# Designing a minibinder for a CRISPR type III-associated protein

The target is a CRISPR type III-associated protein domain-containing protein from Selenomonadaceae.

Target sequence: MKLNFSVEVLSPIHLGSGQADVNVDAEVIHDAYGMPYFPARRLKGLLYESAVEVCEMGQLSKITALTNMPLDGLFHHEENESHVQLIVPNLYLHDKAGYPALQTAWKALQAKYKEFLQPADVLQQYTSLRYQTKLENGVAFKGSLHNMRVVKAGVKFSGVIGLEGEEAEKYLVLLAAACCNLRTAGLKRNRGFGRIRCDFQEAGNEKRTARSILKEVQAG

Starting binder: MLTDKDFERFIELASEELSDSQKEFLRENYEELKKMTIKELFARFKYLAQSGDPEISEAGNILFRTLTKILAAAMGAFSDNFRSN

Modelled complex:
């Protein structure tokens, strides 16, 4: 089955590239046209962490559908020869016309106005810089001012998650719970950064959402 | 040159982010800006963004970002991700 998955940024988020730039000490992941994206590996890791939390809560709350789920079967399909496979894509900027149309527009604008509109200028549409000073013994260290790029609140990412195999319906409940439980990502989560809202809906069945699936389990 | 429709939309969107003093700058320069080509607008807004006066520099950045939103929308792209936090 295919799941239309979305992440809405609720507070500024640092999805770090692990790279610095000339004017940015901690840069975010973005494509060649300057558009930030949510990397597949990072999203899958966050969903795994959230699924672990949900299973622990399910055991404590005696929710049978979430108890004793073999998480490695879902998240490590090839290593476990399981009857389910989770396929997590990169999530790209959400647009009413679709991401390919957005990408085409930015590419064309950069070609036509290249002396004024570079990938860095496109990135600034979706991000801001945050500044901080390193503290040493409770005092600002001289010359320690540095910056970090963050994706703005209100930015939405979307893509299609694949959930395939004989046991896909069994694991859909776990994935729905993990999705609804995933509320933070990125660096400095405990300092008000990286709040997110995740949701999905089944392709071809828009009434079947992560929240509706979870409500059915809780009712039953 | 922007069409009259696109220029009015540009003014409307920019005004949502500009301070009252920055809006006054926009009003004082309205007719001049309306007559400019898109390249002239980019050059003017980049120049303003490099100002040593923080209020002028901020206005330049807002105007630059707003112009790029209008041009992207005119090419059939529209993104809900242009919201500020």
């Amino acid at each position: 089955m295919k799941l239309n998955f979305s992440v809405e940024v609720l507070s500024p988020i640092h999805l770090g590239s692990g790279q610095a730039d000339v004017n940015v000490d901690a840069e975010v992941i973005h494509d060649a046209y300057g558009m930030p994206y949510f990397p597949a590996r990072r999203l899958k890791g966050l969903l795994y962490e959230s699924a672990v939390e949900v299973c622990e809560m399910g055991q404590l709350s005696k929710i049978t559908a979430l108890t004793n789920m073999p998480l490695d079967g879902l998240f490590h399909h090839e290593e476990n020869e399981s009857h389910v496979q989770l396929i997590v894509p990169n999530l790209y900027l959400h647009d009413k016309a679709g991401y390919p149309a957005l990408q085409t527009a930015w590419k064309a604008l950069q070609a036509k106005y290249k002396e004024f509109l570079q990938p860095a200028d496109v990135l600034q549409q979706y991000t801001s810089l945050r500044y901080q000073t390193k503290l040493e013994n409770g005092v600002a260290f001289k010359g320690s001012l540095h910056n970090m790029r963050v994706v703005k609140a209100g930015v939405k990412f979307s893509g299609v998650i694949g959930l395939e195999g004989e046991e896909a319906e069994k694991y859909l409940v776990l994935l729905a719970a993990a999705c609804c439980n995933l509320r933070t990502a990125g660096l400095k989560r405990n300092r008000g950064f990286g709040r997110i809202r995740c949701d999905f809906q089944e392709a071809g069945n828009e009434k079947r959402t992560a929240r509706s699936i979870l409500k059915e389990v809780q009712a039953g | 040159m922007l069409t009259d429709k696109d220029f009015e939309r540009f003014i409307e969107l920019a005004s949502e982010e500009l301070s009252d003093s920055q809006k006054e700058f926009l009003r004082e320069n309205y007719e001049e800006l309306k007559k400019m080509t898109i390249k002239e607008l980019f050059a003017r807004f980049k120049y303003l963004a490099q100002s040593g006066d923080p209020e002028i520099s901020e206005a330049g950045n807002i105007l630059f970002r707003t112009l790029t939103k209008i041009l992207a929308a005119a090419m059939g792209a529209f993104s809900d991700n242009f919201r500020s936090n």

All structures and binding outcomes here are computed predictions, and none comes from an experiment.

## Step 1: F64M, L71W, F82Y, N85K

In the starting binder, our first template, F64 and L71 sit on helix 4, against the target's L117 and D121 and its L109, respectively. In the tail loop, F82 meets target W106 and Y126, while N85 grazes A153.

The predicted consequence for complex formation is a large loss. The variant cannot be placed reliably on the target. Tryptophan may be too bulky at 71, but any of the four changes could be responsible.

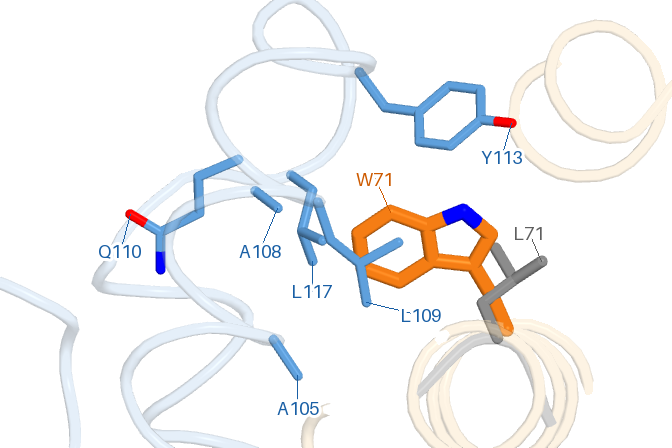
L71W overlaid on the template's pose near target L109, Y113 and L117, with the old side chain gray, the new one orange and the target blue. Each close-up shows one of several predicted models, with close polar atoms joined by dashes; the text counts only contacts that most of the models share.

## Step 2: F42Y, F64S, A72D, N85Y

Binder F42, on helix 3, lies against target Y113 and F116. F64 covers L117 and D121, A72 on helix 4 touches W106, and N85 is at the fringe.

Where these changes are made, predicted affinity falls steeply. No dependable binding mode emerges. Three largely nonpolar contacts become more polar, and burying an aspartate against tryptophan is probably especially costly.

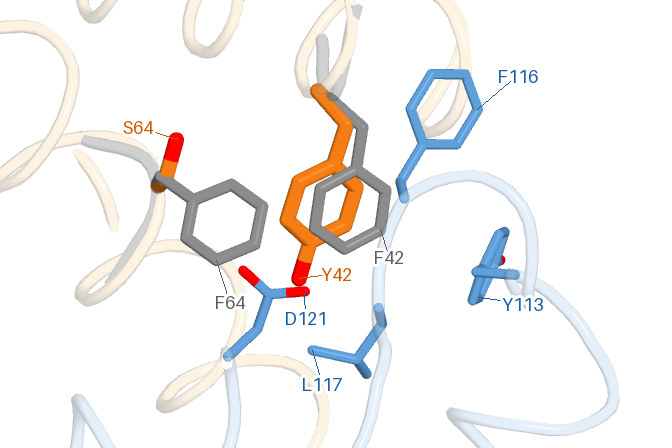
F42Y and F64S overlaid on the template's pose, with target Y113, F116, L117 and D121.

## Step 3: F42E, N81K

Binder F42 rests on the target's aromatic pair, Y113 and F116. N81, in the tail, only brushes target G154.

Set against the template, this variant is predicted to be a much weaker binder, and its position is again uncertain. Putting a charge against two rings is the likely problem, though K81 may contribute.

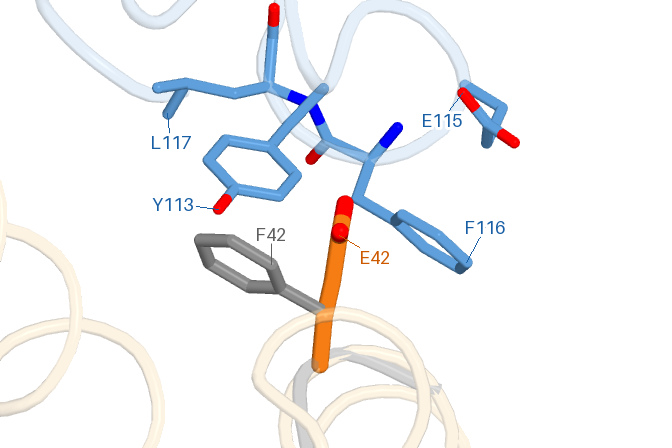
F42E overlaid on the template's pose, with target Y113, E115, F116 and L117.

## Step 4: A72Y, A73L, D80E, N81F

Binder A72 touches only target W106, and N81 hardly reaches G154. A73 and D80 have no consistent contact.

The prediction places this variant far above the template. Y72 spans target A105, W106 and L109, and F81 lies against Y126, K152, G154 and V155. Both E80 and F81 form backbone hydrogen bonds with target D95. E80 also leans on K96, as binder F78 now does, although its charge sits near that of D95. L73 makes no lasting contact.

The rings probably fill surface that the smaller residues left uncovered, while the hydrogen bonds secure the tail. Credit cannot be divided among the changes, and all four enter the new template.

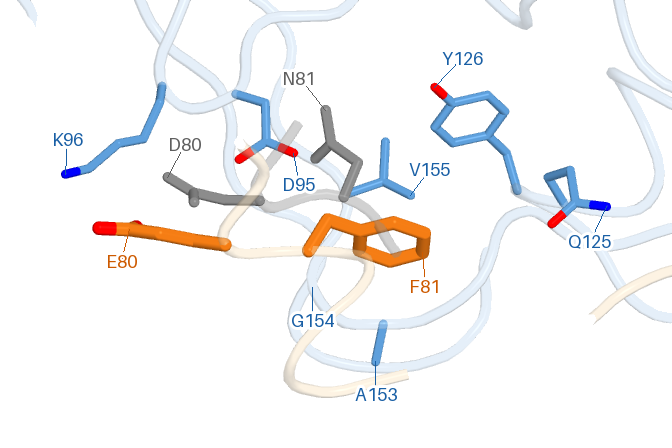
N81F and D80E, with target D95, K96, Y126, G154 and V155.

## Step 5: E80Y, F82S

Binder E80 engages target D95 and K96, and F82 sits against W106, Q125 and Y126.

The computed result is a large loss in binding. Neither new residue keeps hold of the target. Binder S79 loses its hydrogen bond to D95, F78 leaves K96, and Y72 trades L109 for L102. The tail seems to work as a unit, with neighbors coming loose together.

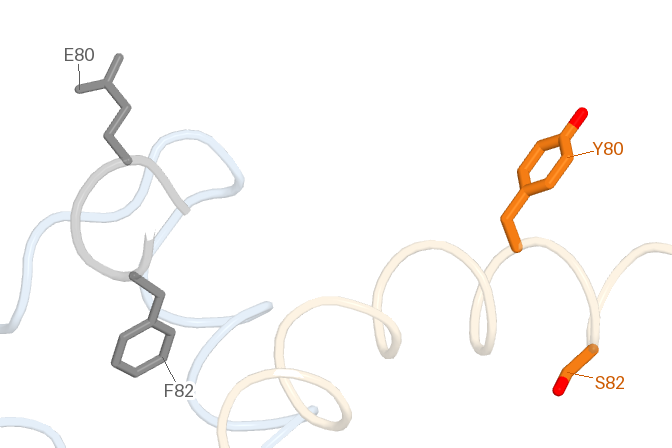
E80Y and F82S, with the previous binder overlaid on the new pose.

## Step 6: F81Y, N85H

Binder F81 contacts target Y126, K152, G154 and V155 and has a backbone bond to D95. N85 skims K152 and A153.

With these changes, modelled affinity drops. Y81 keeps Y126, G154 and V155 but loses K152 and D95, and binder S79 also lets go of D95. H85 picks up G154. The added hydroxyl or the histidine may nudge the tail out of its hydrogen-bonding position.

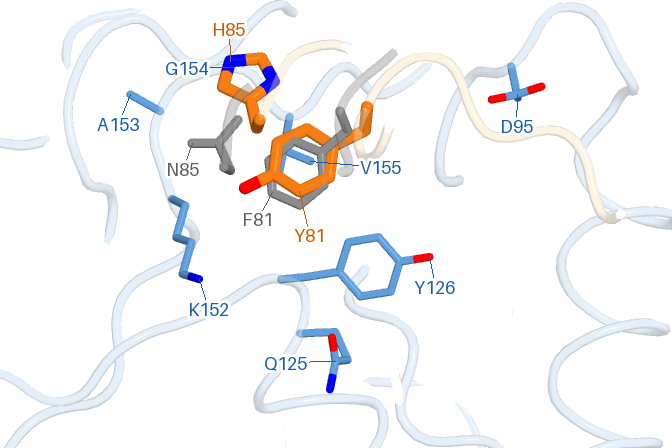
F81Y and N85H, with target D95, Y126, K152, G154 and V155.

## Step 7: L71S, S79H

Binder L71 lies against target L109 and Y113, while S79 hydrogen-bonds to D95.

This variant is expected to bind far more weakly than the template. S71 reaches only L109, and H79 scarcely meets D95. Backbone bonds from binder R65 to Q125 and from E80 to D95 disappear, and M75 moves from A105 to A108. Both the helix and the tail appear to lose support.

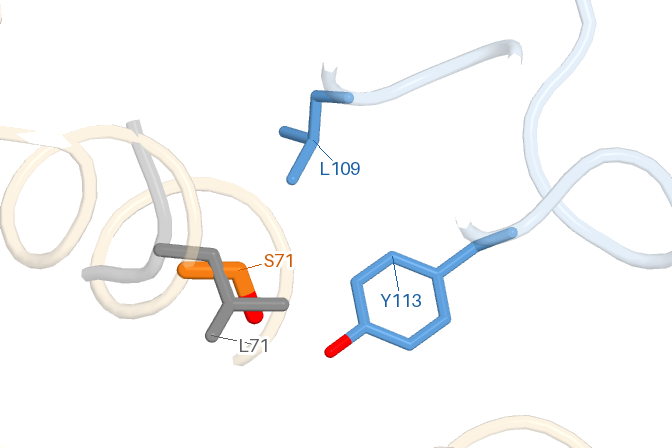
L71S, with target L109 and Y113.

## Step 8: E80P, F82Y

Binder E80 sits by target D95 and K96, and F82 by W106, Q125 and Y126.

Modelling puts this pair below the template. Both positions disengage, and the binder also loses the contacts of Y72 with L109, F78 with K96 and S79 with D95. Proline restricts the backbone and has no amide hydrogen to donate, which could unseat the tail, though tyrosine may also fit poorly.

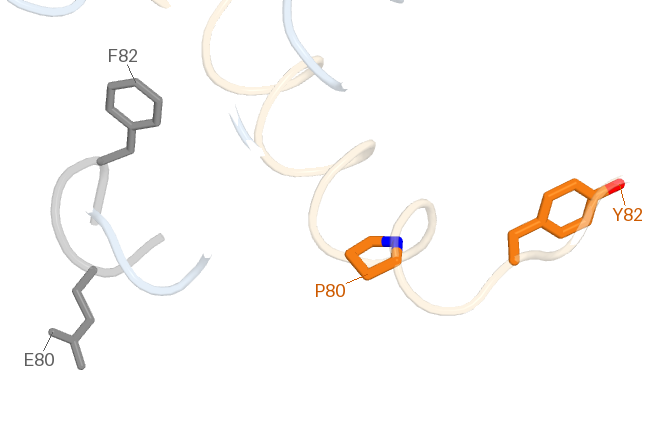
F82Y and E80P, with the previous binder overlaid on the new pose.

## Step 9: A77P, F78E

Just past helix 4, binder A77 lightly touches target A105, and F78 rests on K96.

The predicted effect on complex formation is a gain. P77 settles against target A97 and A101, and E78 keeps the K96 contact, although binder M75 leaves A105. Proline may stiffen the start of the tail while covering two small nonpolar residues, and glutamate plausibly suits a neighboring lysine. Both changes go into the new template.

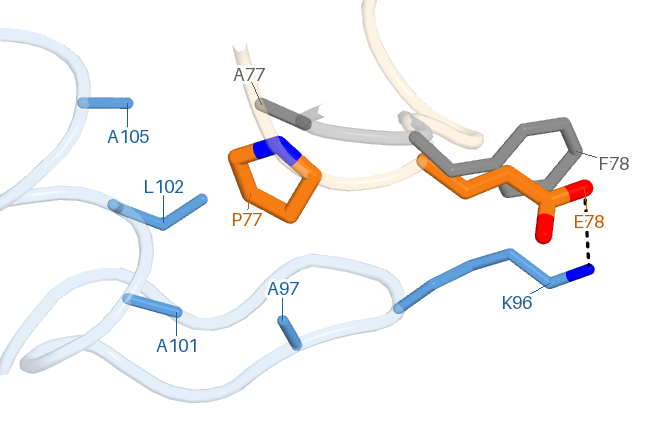
A77P and F78E, with target K96, A97, A101 and A105.

## Step 10: I38P, K39L, F42L, P77S

On binder helix 3, I38 touches target Y113, K39 touches Y113 and F116, and F42 touches both plus L117. P77 covers A97 and A101.

Once these changes are in, predicted affinity declines sharply. P38 and L39 keep the same partners, but L42 misses L117 and S77 comes away from the target. Reduced nonpolar coverage is a likely cause, and proline could also disturb helix 3.

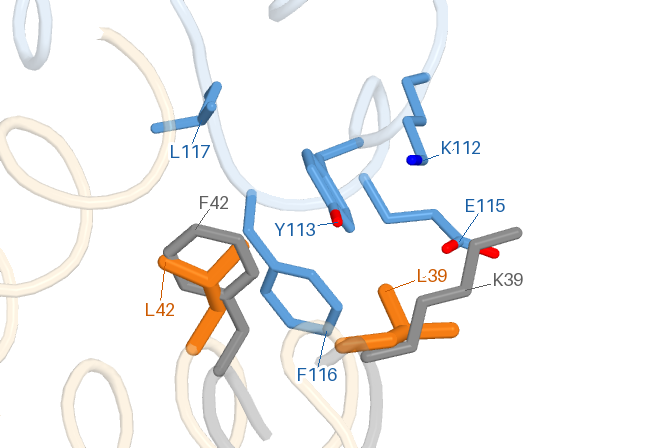
K39L and F42L, with target Y113, F116 and L117.

## Step 11: E17Q, K35G, E55D, E80D

Binder E17, K35 and E55, on helices 1, 2 and 4, have no persistent target contact. E80 engages target D95 and K96, and in this template forms a salt bridge with K156.

The variant is modelled as a much weaker binder. D80 loses all those contacts and the binder shifts. Its K39 and F42 leave Y113 and A43 leaves F116, while I38 and K46 find F116. Aspartate may be too short to hold the tail in place, but glycine could also destabilize helix 2.

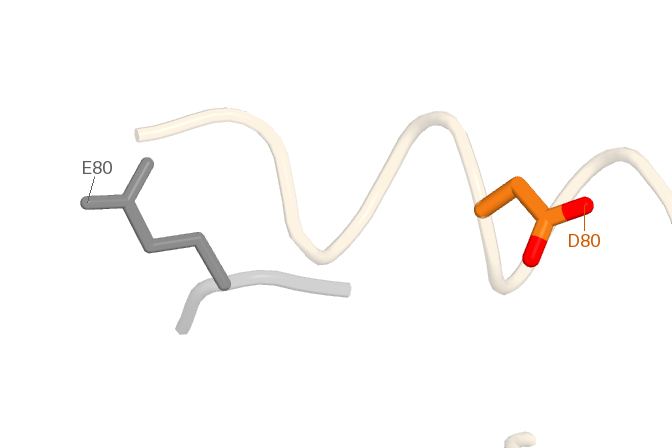
E80D, with the previous binder overlaid on the new pose.

## Step 12: F42I, P77L

Binder F42 spans target Y113, F116 and L117, and P77 lies on A97 and A101.

The prediction ranks this variant far below the template. L77 keeps both alanines, but I42 misses L117. Binder F64 loses F116 and Y72 swaps L109 for L102, while K46 and M75 pick up contacts. These modest rearrangements do not fully explain so large a drop, so ring shape at 42 or rigidity at 77 may matter.

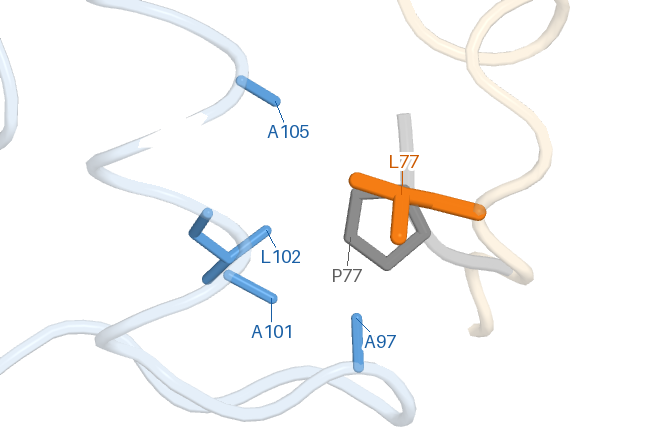
P77L, with target A97, A101, L102 and A105.

## Step 13: F64H, F82I

Binder F64 contacts target F116, L117 and D121, and F82 contacts W106, Q125 and Y126.

Predicted binding shows essentially no difference. H64 hydrogen-bonds to the backbone of F116 and stays against D121, while I82 keeps only Y126. The new bond may offset the lost packing, or neither site may strictly need phenylalanine. The template is unchanged.

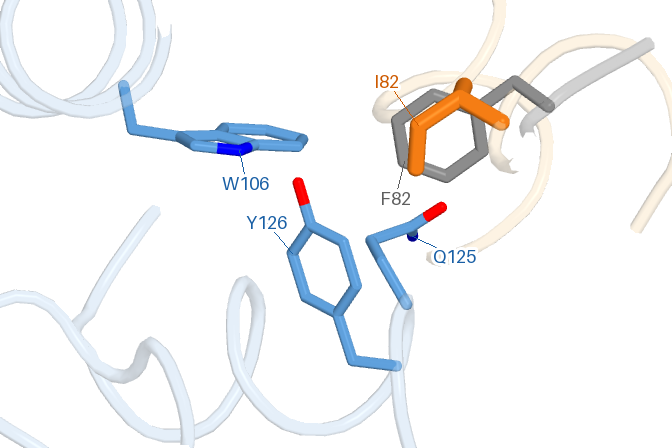
F82I, with target W106, Q125 and Y126.

## Step 14: I38Q, F64M, K69S, L71R

Binder I38 and L71 both touch target Y113. F64 covers F116, L117 and D121, and K69 grazes Q125.

Here computed affinity plunges, and the variant has no trustworthy placement. Replacing two hydrophobic neighbors of Y113 with polar or charged residues probably undermines that patch.

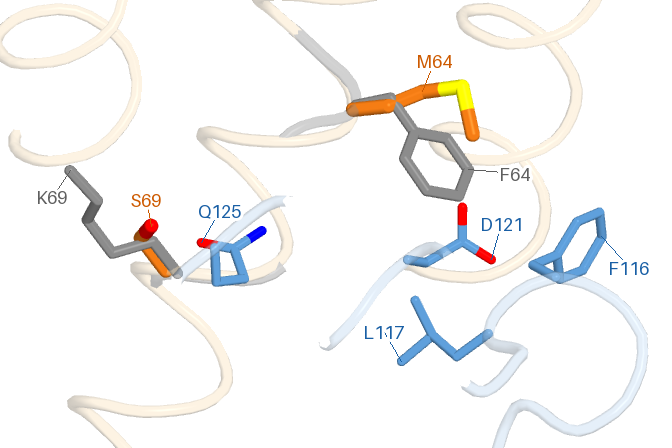
F64M and K69S overlaid on the template's pose, with target F116, L117, D121 and Q125.

## Step 15: F42D, K69N, L71V, Y72F

Binder F42 covers target Y113, F116 and L117, K69 brushes Q125, and L71 meets Y113. Y72 spans A105, W106 and L109.

This variant is predicted to bind far less well than the template, and how it would sit is unclear. Aspartate on the aromatic patch is the main suspect, as glutamate was in step 3, so little can be concluded about the milder changes.

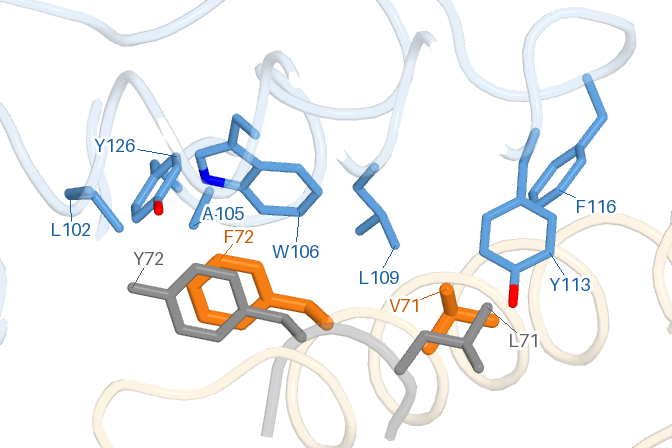
Y72F and L71V, with target A105, W106, L109 and Y113.

## Step 16: F42V, A43D, Y72L, E78F

Binder F42 meets target Y113, F116 and L117, with A43 also on F116. Y72 covers A105, W106 and L109, and E78 rests on K96.

Modelling leaves this variant far behind the template. The binder shifts, V42 keeps only F116, and D43 disengages. Binder K39 loses Y113 and F116, and F64 loses F116. L72 retains its partners and F78 moves onto A97, A101, L102 and A105, so the damage probably centers on helix 3.

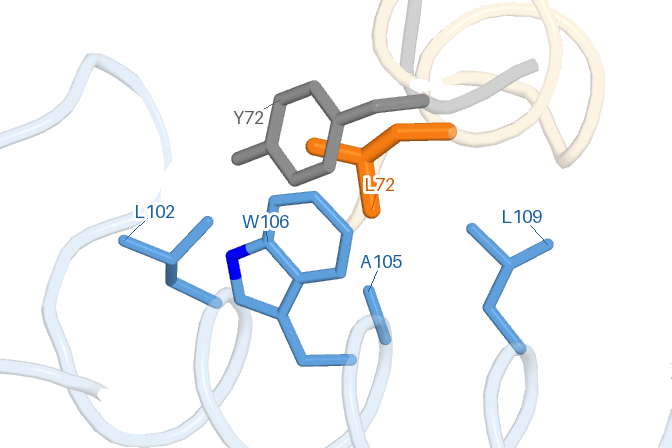
Y72L, with target L102, A105, W106 and L109.

## The final design and what the target wants

The best design is the template from step 9, carrying A72Y, A73L, A77P, F78E, D80E and N81F. It is predicted to bind far better than the start, with a confidently modelled interface.

Final binder: MLTDKDFERFIELASEELSDSQKEFLRENYEELKKMTIKELFARFKYLAQSGDPEISEAGNILFRTLTKILYLAMGPESEFFRSN

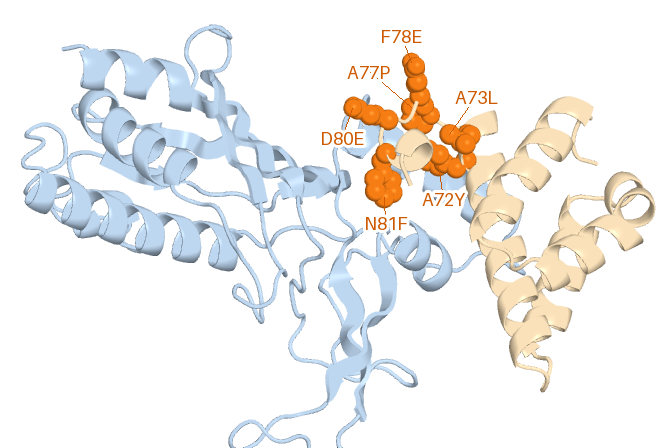
The final complex, with the target pale blue, the binder pale orange and side chains that differ from the start as orange spheres.

No change was tested alone, so these preferences are inferred from combinations. On the target's Y113, F116 and L117, the predictions favor nonpolar coverage from binder I38, F42, A43 and L71. Every variant replacing F42 or L71 fares far worse. Y72 supplies a large side chain over target A105, W106 and L109, supported by binder T68 and M75. Position 64 can take histidine, at least alongside I82.

In the tail, the predictions favor P77 against the target's alanines, E78 beside K96, a small hydrogen-bonding S79 at D95, and E80 reaching K96 and K156. They favor phenylalanine at 81, over target Y126, G154 and V155, and a hydrophobic phenylalanine or isoleucine at 82.

The predictions argue against placing charges on the aromatic patch, shrinking its hydrophobic partners, or disturbing the tail's hydrogen bonds to target D95.